# Shaping a minibinder against a four helix bundle protein

The target, a four helix bundle protein from the Patescibacteria group (possibly a single domain of it): MTYYKKPFTPKKPVRTFRDLEIYQKTIECAVLIAKHIAPALVKLKYPYAEKLADRSLAVPLLVAEAHSLRFADFALGVGYLEKAMASANKMVVYLEHAKGLYGAKLDAGLVDDIIGRYVLSRTKMFHLEKSWKRFRAEYADEAKGKGKGGFTY

The starting minibinder, 84 residues long: MLTAKEKYERNYKRAREIAFRVFGGYYMSIEGEPTEEDQQALADALLAEIGPAIPEEVFRRAGVKSVEELTFRRFVDGLVAALA

Predicted structure:
Amino acid sequence: MTYYKKPFTPKKPVRTFRDLEIYQKTIECAVLIAKHIAPALVKLKYPYAEKLADRSLAVPLLVAEAHSLRFADFALGVGYLEKAMASANKMVVYLEHAKGLYGAKLDAGLVDDIIGRYVLSRTKMFHLEKSWKRFRAEYADEAKGKGKGGFTY
Amino acid sequence: MLTAKEKYERNYKRAREIAFRVFGGYYMSIEGEPTEEDQQALADALLAEIGPAIPEEVFRRAGVKSVEELTFRRFVDGLVAALA
């Protein structure tokens, strides 16, 4: 075996919420909605245009809140992540409803693209939640101490 | 001078603290199936924490074939062995 010392200035061990793809994709969706979809829906007099726009920003906000609490308050952090998933689903509902009402009067290609991004992001949020829960379960399992009684050095 | 038991307990406590930061940080960032790049990032984080131990040695002593087999307990055990 070869010992290897990489020439290395240690990188920060902490990743920020800004590094998460679920944040990056959903903030992009919020920007696209605010620039293109919400103004079109206001002109069409869609009664839920304001709620749609507000919810689009709520998604990345909830992701950031969840990530900030991931170690400090695990249960609350998971709760915010679950609310982010629910909000992503609500965005799909609003966008499908608007598309059903106005069809050709909207940029259907952009709407369908945004819907796809919310569906994918919701799946990634689910995987992130499962990974968080796995770590916490494994941490709790190790704390039960079954390996500790095996002193060997 | 520390006894063998006291050395083990010290190393175990240190390994567990390192594992919580490094392994916990890894899991809190995974949004899908872990990749080779994710494993390299984990190895780099270990190198930053322990320096002289090779991350491959930790994985080898943990006795795993893939990232999916790696558990917190196995990671702690691998670190204890590498610090010894």
């Amino acid at each position: 075996m070869t010992y290897y010392k990489k020439p290395f200035t240690p990188k920060k061990p902490v990743r920020t919420f800004r590094d998460l793809e679920i944040y990056q994709k959903t903030i992009e969706c919020a920007v696209l909605i605010a620039k293109h979809i919400a103004p079109a829906l206001v002109k069409l007099k869609y009664p839920y245009a304001e709620k749609l726009a507000d919810r689009s920003l709520a998604v990345p906000l909830l992701v950031a809140e969840a990530h900030s609490l991931r170690f400090a308050d695990f249960a609350l952090g998971v709760g915010y992540l679950e609310k982010a998933m629910a909000s992503a689903n609500k965005m799909v509902v609003y966008l499908e409803h608007a598309k059903g009402l106005y069809g050709a009067k909207l940029d259907a290609g952009l709407v369908d693209d945004i819907i796809g991004r919310y569906v994918l992001s919701r799946t990634k949020m689910f995987h992130l939640e499962k990974s968080w829960k796995r770590f916490r379960a494994e941490y709790a399992d190790e704390a039960k101490g079954k390996g500790k009684g095996g002193f060997t050095y | 001078m520390l006894t063998a038991k006291e050395k083990y307990e010290r190393n175990y406590k240190r390994a567990r603290e390192i594992a919580f930061r490094v392994f916990g940080g890894y899991y809190m960032s995974i949004e899908g199936e872990p990749t080779e790049e994710d494993q390299q990032a984990l190895a780099d984080a270990l190198l930053a924490e322990i320096g002289p131990a090779i991350p491959e040695e930790v994985f080898r002593r943990a006795g795993v074939k893939s990232v999916e087999e790696l558990t917190f307990r196995r990671f702690v055990d691998g670190l204890v062995a590498a610090l010894a």

The site centered on the target's Phe71, Phe74, Trp132, Phe135 and Tyr139, an aromatic patch covered by binder helix 1. Binder helix 4 met the target's acidic Glu138, Asp141 and Glu142, while the loop after helix 1 reached target Leu20, Glu21 and Ile22.

All structures and binding effects here were computed, not measured. Each candidate was made from the best design so far, called the parent sequence, and compared with it. Replaced residues always belong to the binder.

## Around target Phe135

The first candidate had glutamate in place of Ala41, lysine in place of Phe72 and asparagine in place of Val76. Phe72 had rested against target Phe135, Glu138, Tyr139 and Glu142, while Ala41 and Val76 had grazed target Arg15 and Glu142, respectively. Together the replacements made a far poorer predicted binder, with no reliable bound structure. A charge beside the aromatic patch was a plausible cause.

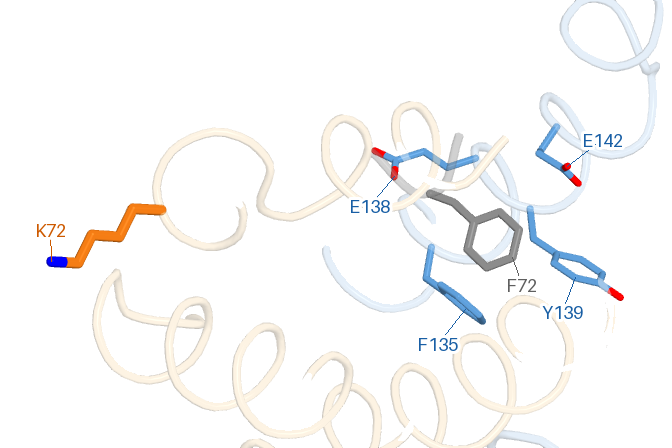
Lysine in place of Phe72, overlaid on the parent pose by target Phe135 and Tyr139, with the old side chain gray, the new orange and target residues blue. Only one of the repeated predictions is pictured each time, with dashes for its possible hydrogen bonds; the text follows the consensus of the predictions, so the two can differ.

Next came asparagine in place of Tyr12, leucine in place of Tyr27 and alanine in place of Leu47. Tyr12 had hydrogen-bonded to target Glu142, and Tyr27 to target Ser131 and Arg134; Leu47 had no lasting contact. Against the parent sequence, predicted binding was stronger, and all three were kept. Leu27 retained the backbone bond to Ser131 and lay against target Arg134 and Phe135, while Asn12 and Ala47 had no steady partners. The contacts did not explain the gain.

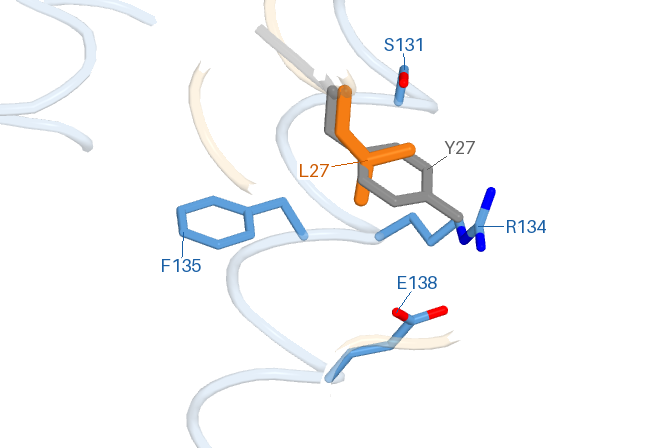
Leucine in place of Tyr27, beside target Ser131, Arg134 and Phe135.

Tyrosine in place of Leu27, which had touched target Arg134 and Phe135, was then tried alone. Predicted affinity fell, and leucine stayed. Tyrosine regained its hydrogen bond to Arg134, so in this setting that bond apparently did not offset the cost of fitting a larger, more polar side chain.

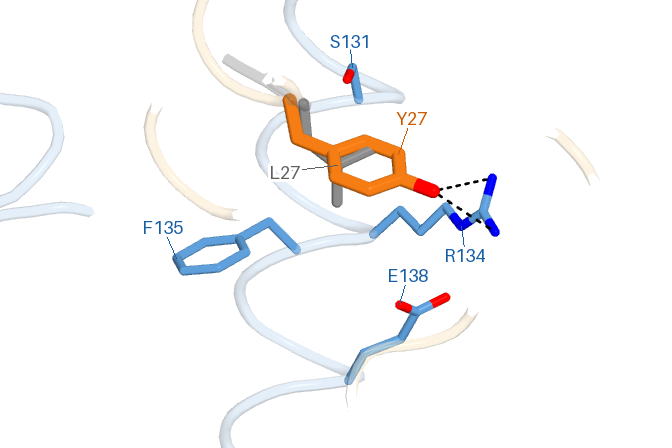
Tyrosine in place of Leu27, beside target Ser131, Arg134 and Phe135.

## Helix 2, helix 1 and the loops

Lysine in place of Ala48 altered a helix 2 position without a steady target partner. It made a much poorer predicted binder and was dropped. No dependable complex emerged; a long, positive side chain may have been crowded or repelled near target Lys12.

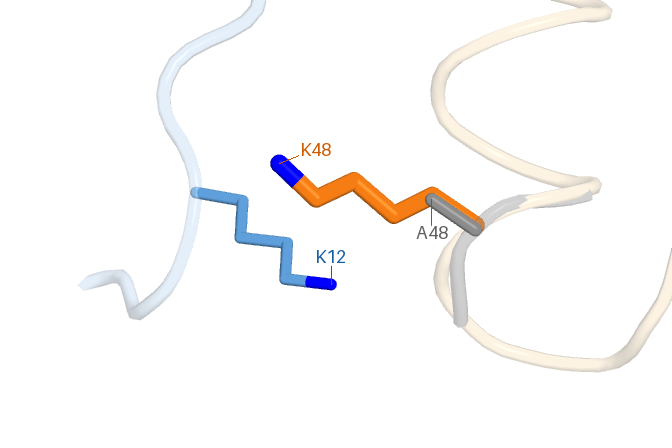
Lysine in place of Ala48, overlaid on the parent pose near target Lys12.

Another candidate had arginine in place of Phe20, tyrosine in place of Val22 and glycine in place of Ile30. Phe20 had nestled among target Phe71, Phe135 and Tyr139, Val22 had no regular partner, and Ile30 had brushed target His127, Leu128 and Ser131. Modelled binding was far weaker than for the parent sequence, which stood. The binder could not be placed reliably, perhaps because arginine brought charge into a nonpolar cluster.

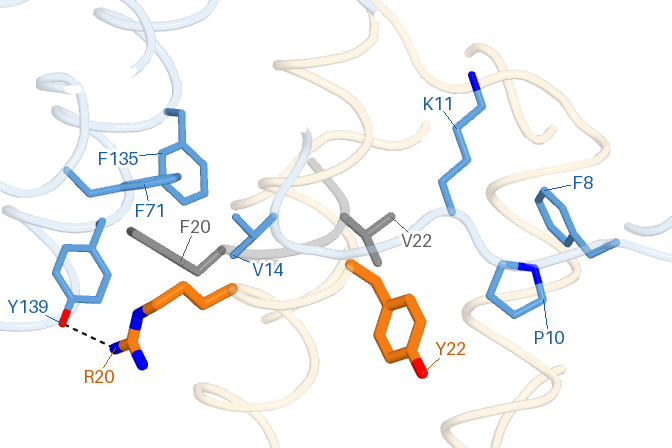
Arginine in place of Phe20 and tyrosine in place of Val22, with target Phe8, Phe71, Phe135 and Tyr139.

Glutamine in place of Gly25 came with phenylalanine in place of Tyr26 and tyrosine in place of Leu27. Gly25 had skimmed target Phe71, Tyr26 had no stable contact, and Leu27 had met target Arg134 and Phe135. Computed affinity fell sharply, and none was kept. The bound arrangement was uncertain, but position 25 may have lacked room for a side chain.

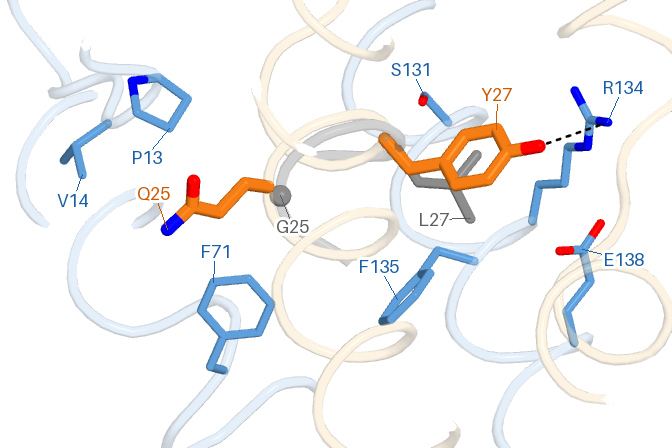
Tyrosine in place of Leu27 and glutamine in place of Gly25, with target Phe71, Arg134 and Phe135.

The next candidate put arginine in place of Gly25, tyrosine in place of Leu27 and lysine in place of Ile30, residues that had bordered target Phe71, Phe135 and Leu128, respectively. The result was a far poorer predicted binder, also discarded. It had no trustworthy pose, again consistent with crowding at position 25, though the added charges could also have contributed.

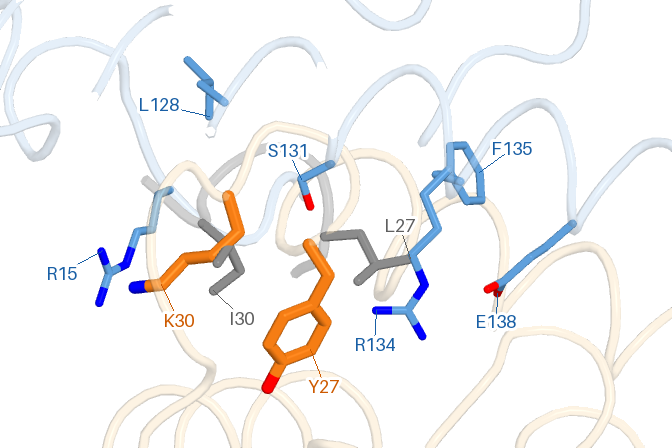
Tyrosine in place of Leu27 and lysine in place of Ile30, overlaid on the parent pose by target Arg15, Leu128 and Arg134.

Glutamate in place of Ser29 accompanied arginine in place of Thr71 and lysine in place of Arg73. Ser29 had lightly touched target Arg15, Leu20 and Leu128, Thr71 had leaned on target Glu138, and Arg73 had bonded to the backbone of target Asp141. Predicted binding was much weaker, leaving the parent sequence unchanged. Without a credible bound structure, the cause remained unclear.

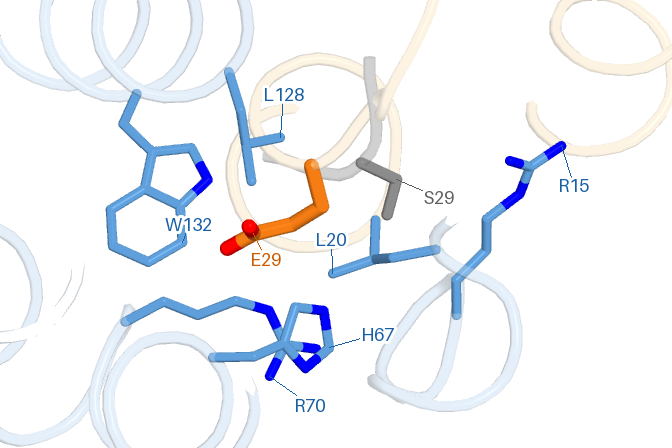
Glutamate in place of Ser29, overlaid on the parent pose near target Arg15, Leu20 and Leu128.

## The target's acidic stretch

Proline in place of Ala4 was combined with tyrosine in place of Leu27 and isoleucine in place of Phe72. Ala4 had no persistent contact, while Leu27 and Phe72 had both met target Phe135. Predicted affinity rose, and this became the parent sequence. The binder shifted: Pro4 reached target Tyr153, Tyr27 hydrogen-bonded to target Arg134 and Glu138, and Ile72 kept the backbone bond to Glu138. Binder Asp77 also gained a salt bridge to target Lys146. The shift may have accommodated the tyrosine that had been unfavorable alone, but no single replacement could be credited.

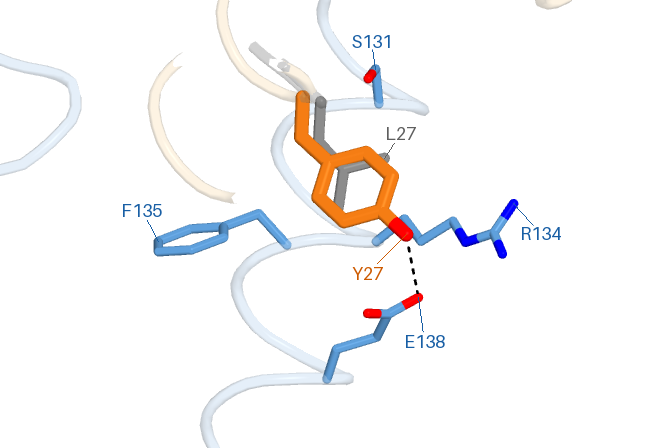
Tyrosine in place of Leu27, beside target Arg134, Phe135 and Glu138.

Then came glutamate in place of Lys5, tyrosine in place of Val67 and lysine in place of Arg73. Lys5 had no steady partner, Val67 had touched target Tyr4, and Arg73 had held target Asp141 through a salt bridge and a hydrogen bond. These made a poorer predicted binder and were set aside. Tyr67 lost the Tyr4 contact, and Lys73 touched only target Glu142. Arginine's broad guanidinium group may have been better at engaging both the side chain and backbone of Asp141.

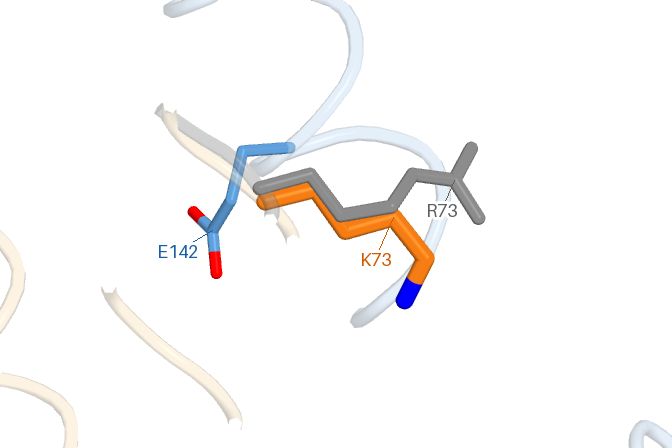
Lysine in place of Arg73 near target Glu142, with the parent binder overlaid on the new pose.

Tyrosine in place of Asn12 was joined by leucine in place of both Ala47 and Pro55. Only Asn12 had a regular contact, a hydrogen bond to target Lys146. Compared with the parent sequence, modelled binding was stronger, and all three were carried forward. Tyr12 lay against target Glu142 and Lys146 and hydrogen-bonded to the glutamate, Leu55 met target Tyr3, and binder Arg16 regained target Tyr139. The added packing probably helped, though each replacement's share was unknown.

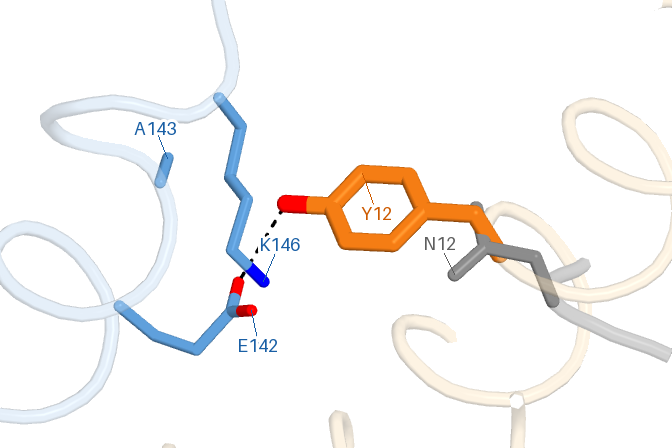
Tyrosine in place of Asn12, beside target Glu142, Ala143 and Lys146.

## The aromatic patch and its margins

The following candidate had arginine in place of Lys5, phenylalanine in place of Arg16 and arginine in place of Phe20. Lys5 had touched target Phe151, Arg16 had bonded to target Tyr139 and Glu142, and Phe20 had sat within the aromatic patch. Expected affinity fell steeply, and the parent sequence stood. Arg5 still reached Phe151, but Phe16 offered only packing, and Arg20 lost target Phe71 and Phe135. Swapping charged and aromatic side chains probably mismatched both positions with their surroundings.

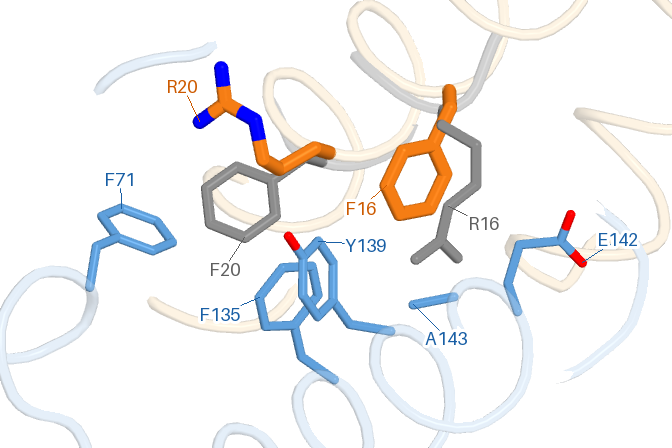
Phenylalanine in place of Arg16 and arginine in place of Phe20, with target Phe71, Phe135, Tyr139 and Glu142.

Valine in place of Ala19 came with lysine in place of Gln39 and glutamate in place of Ile72. Ala19 had grazed target Phe135 and Tyr139, Gln39 had no lasting contact, and Ile72 had pressed against those rings and target Glu138 and Glu142. The combination made a far poorer predicted binder and was dropped. No reliable pose was found, plausibly because Glu72 faced like charges and nonpolar rings.

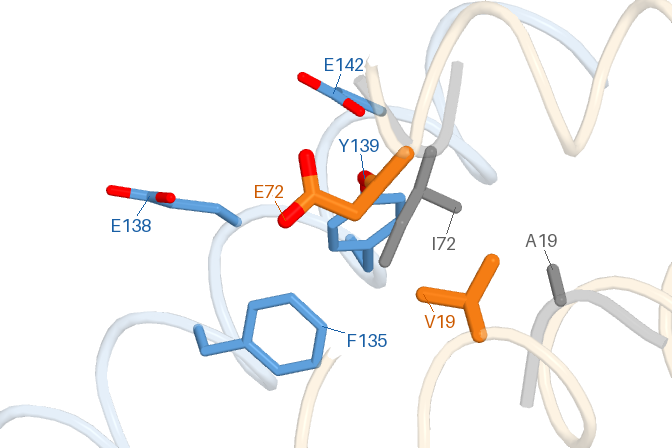
Glutamate in place of Ile72 and valine in place of Ala19, with target Phe135, Glu138, Tyr139 and Glu142.

Another candidate carried leucine in place of Gly24, tryptophan in place of Gln39 and methionine in place of Leu47. Gly24 had just reached target Phe71 and Phe135; the others lacked steady partners. Predicted binding was far weaker, and none was retained. Leu24 pressed on both rings and Met47 met target Phe8, but binder Met28 lost Phe71. Extra bulk at position 24 may have disturbed an already close fit.

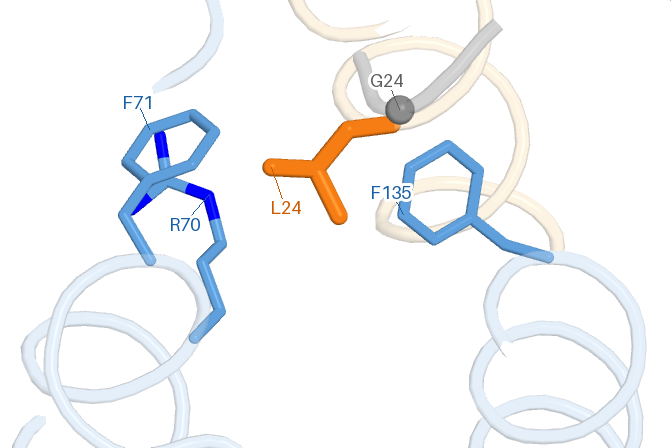
Leucine in place of Gly24, beside target Arg70, Phe71 and Phe135.

Phenylalanine in place of Met28 changed a residue surrounded by target Arg70, Phe71, Phe74, Trp132 and Phe135. Computed affinity rose, and the replacement entered the parent sequence. Phe28 kept the same partners and the backbone hydrogen bond to Trp132. A rigid ring probably filled this aromatic pocket better than flexible methionine.

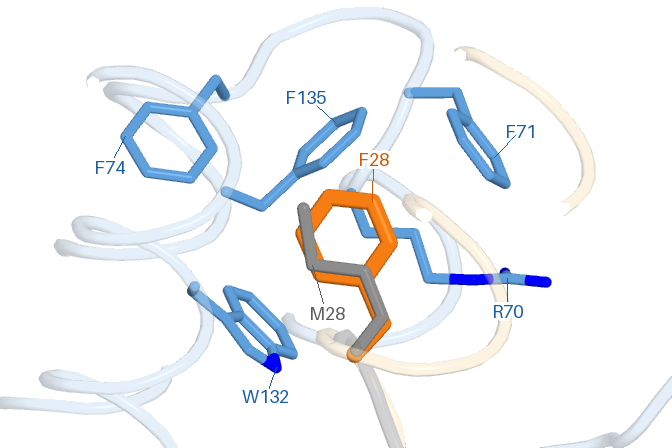
Phenylalanine in place of Met28, among target Arg70, Phe71, Phe74, Trp132 and Phe135.

Isoleucine in place of Glu31 altered a loop residue that had hydrogen-bonded to the backbone of target Glu21 and Ile22. It made a poorer predicted binder, so glutamate stayed. Ile31 lay against target Lys124 and Leu128 instead, which apparently did not compensate for bonds that a hydrocarbon side chain cannot form.

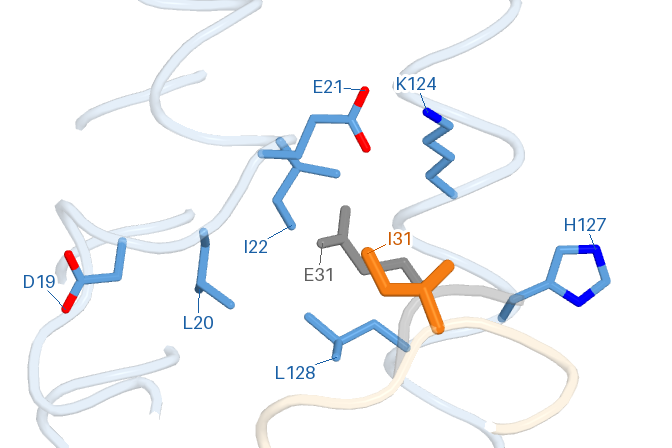
Isoleucine in place of Glu31, with target Glu21, Ile22, Lys124 and Leu128.

Valine in place of Tyr8 was tried with isoleucine in place of Ala19 and histidine in place of Phe20. Tyr8 had rested on target Phe151, Ala19 had brushed target Phe135 and Tyr139, and Phe20 had engaged those two and target Phe71. Predicted binding was weaker than for the parent sequence, which was retained. Ile19 settled against Phe135 and Tyr139, but Val8 lost Phe151 and His20 lost Phe135, suggesting that the lost aromatic packing outweighed the gain.

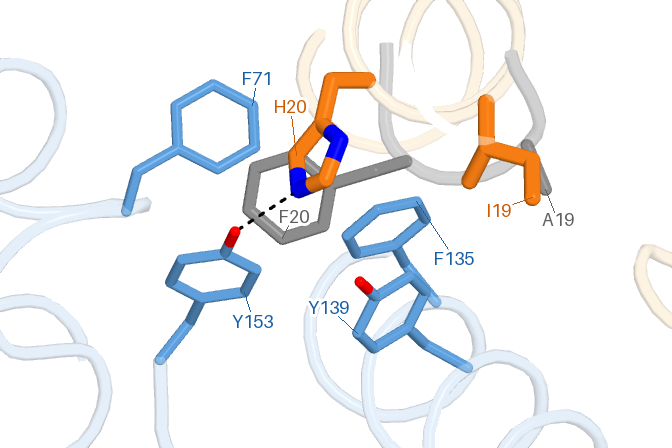
Histidine in place of Phe20 and isoleucine in place of Ala19, with target Phe71, Phe135 and Tyr139.

## The whole interface

The best design overall was the Phe28 candidate: MLTPKEKYERNYKRAREIAFRVFGGYYFSIEGEPTEEDQQALADALLAEIGPAILEEVFRRAGVKSVEELTIRRFVDGLVAALA

It differed from the start by Pro4, Phe28, Leu55 and Ile72, and was predicted to bind far better, with a confidently modelled interface.

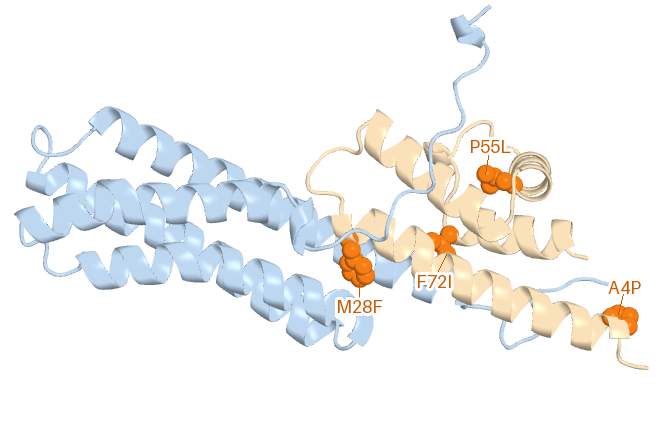
The final complex, with the target pale blue, the binder pale orange and side chains that differ from the start as orange spheres.

The predictions favored a binder that covered the target's aromatic patch with nonpolar side chains: phenylalanine at positions 20 and 28, and a hydrophobic residue such as isoleucine at 72. Around that core, they favored binder Glu31 bonding to the target backbone, and binder Tyr12, Arg16 and Arg73 meeting target Asp141 and Glu142. The choice between leucine and tyrosine at binder position 27 appeared to depend on context. Support was most direct for Phe28 and Glu31, whose positions were varied alone.

The predictions disfavored lysine at binder position 48. Less certainly, because the replacements came in groups, they also argued against charge at 20 or 72 and bulky side chains in place of Gly24 or Gly25.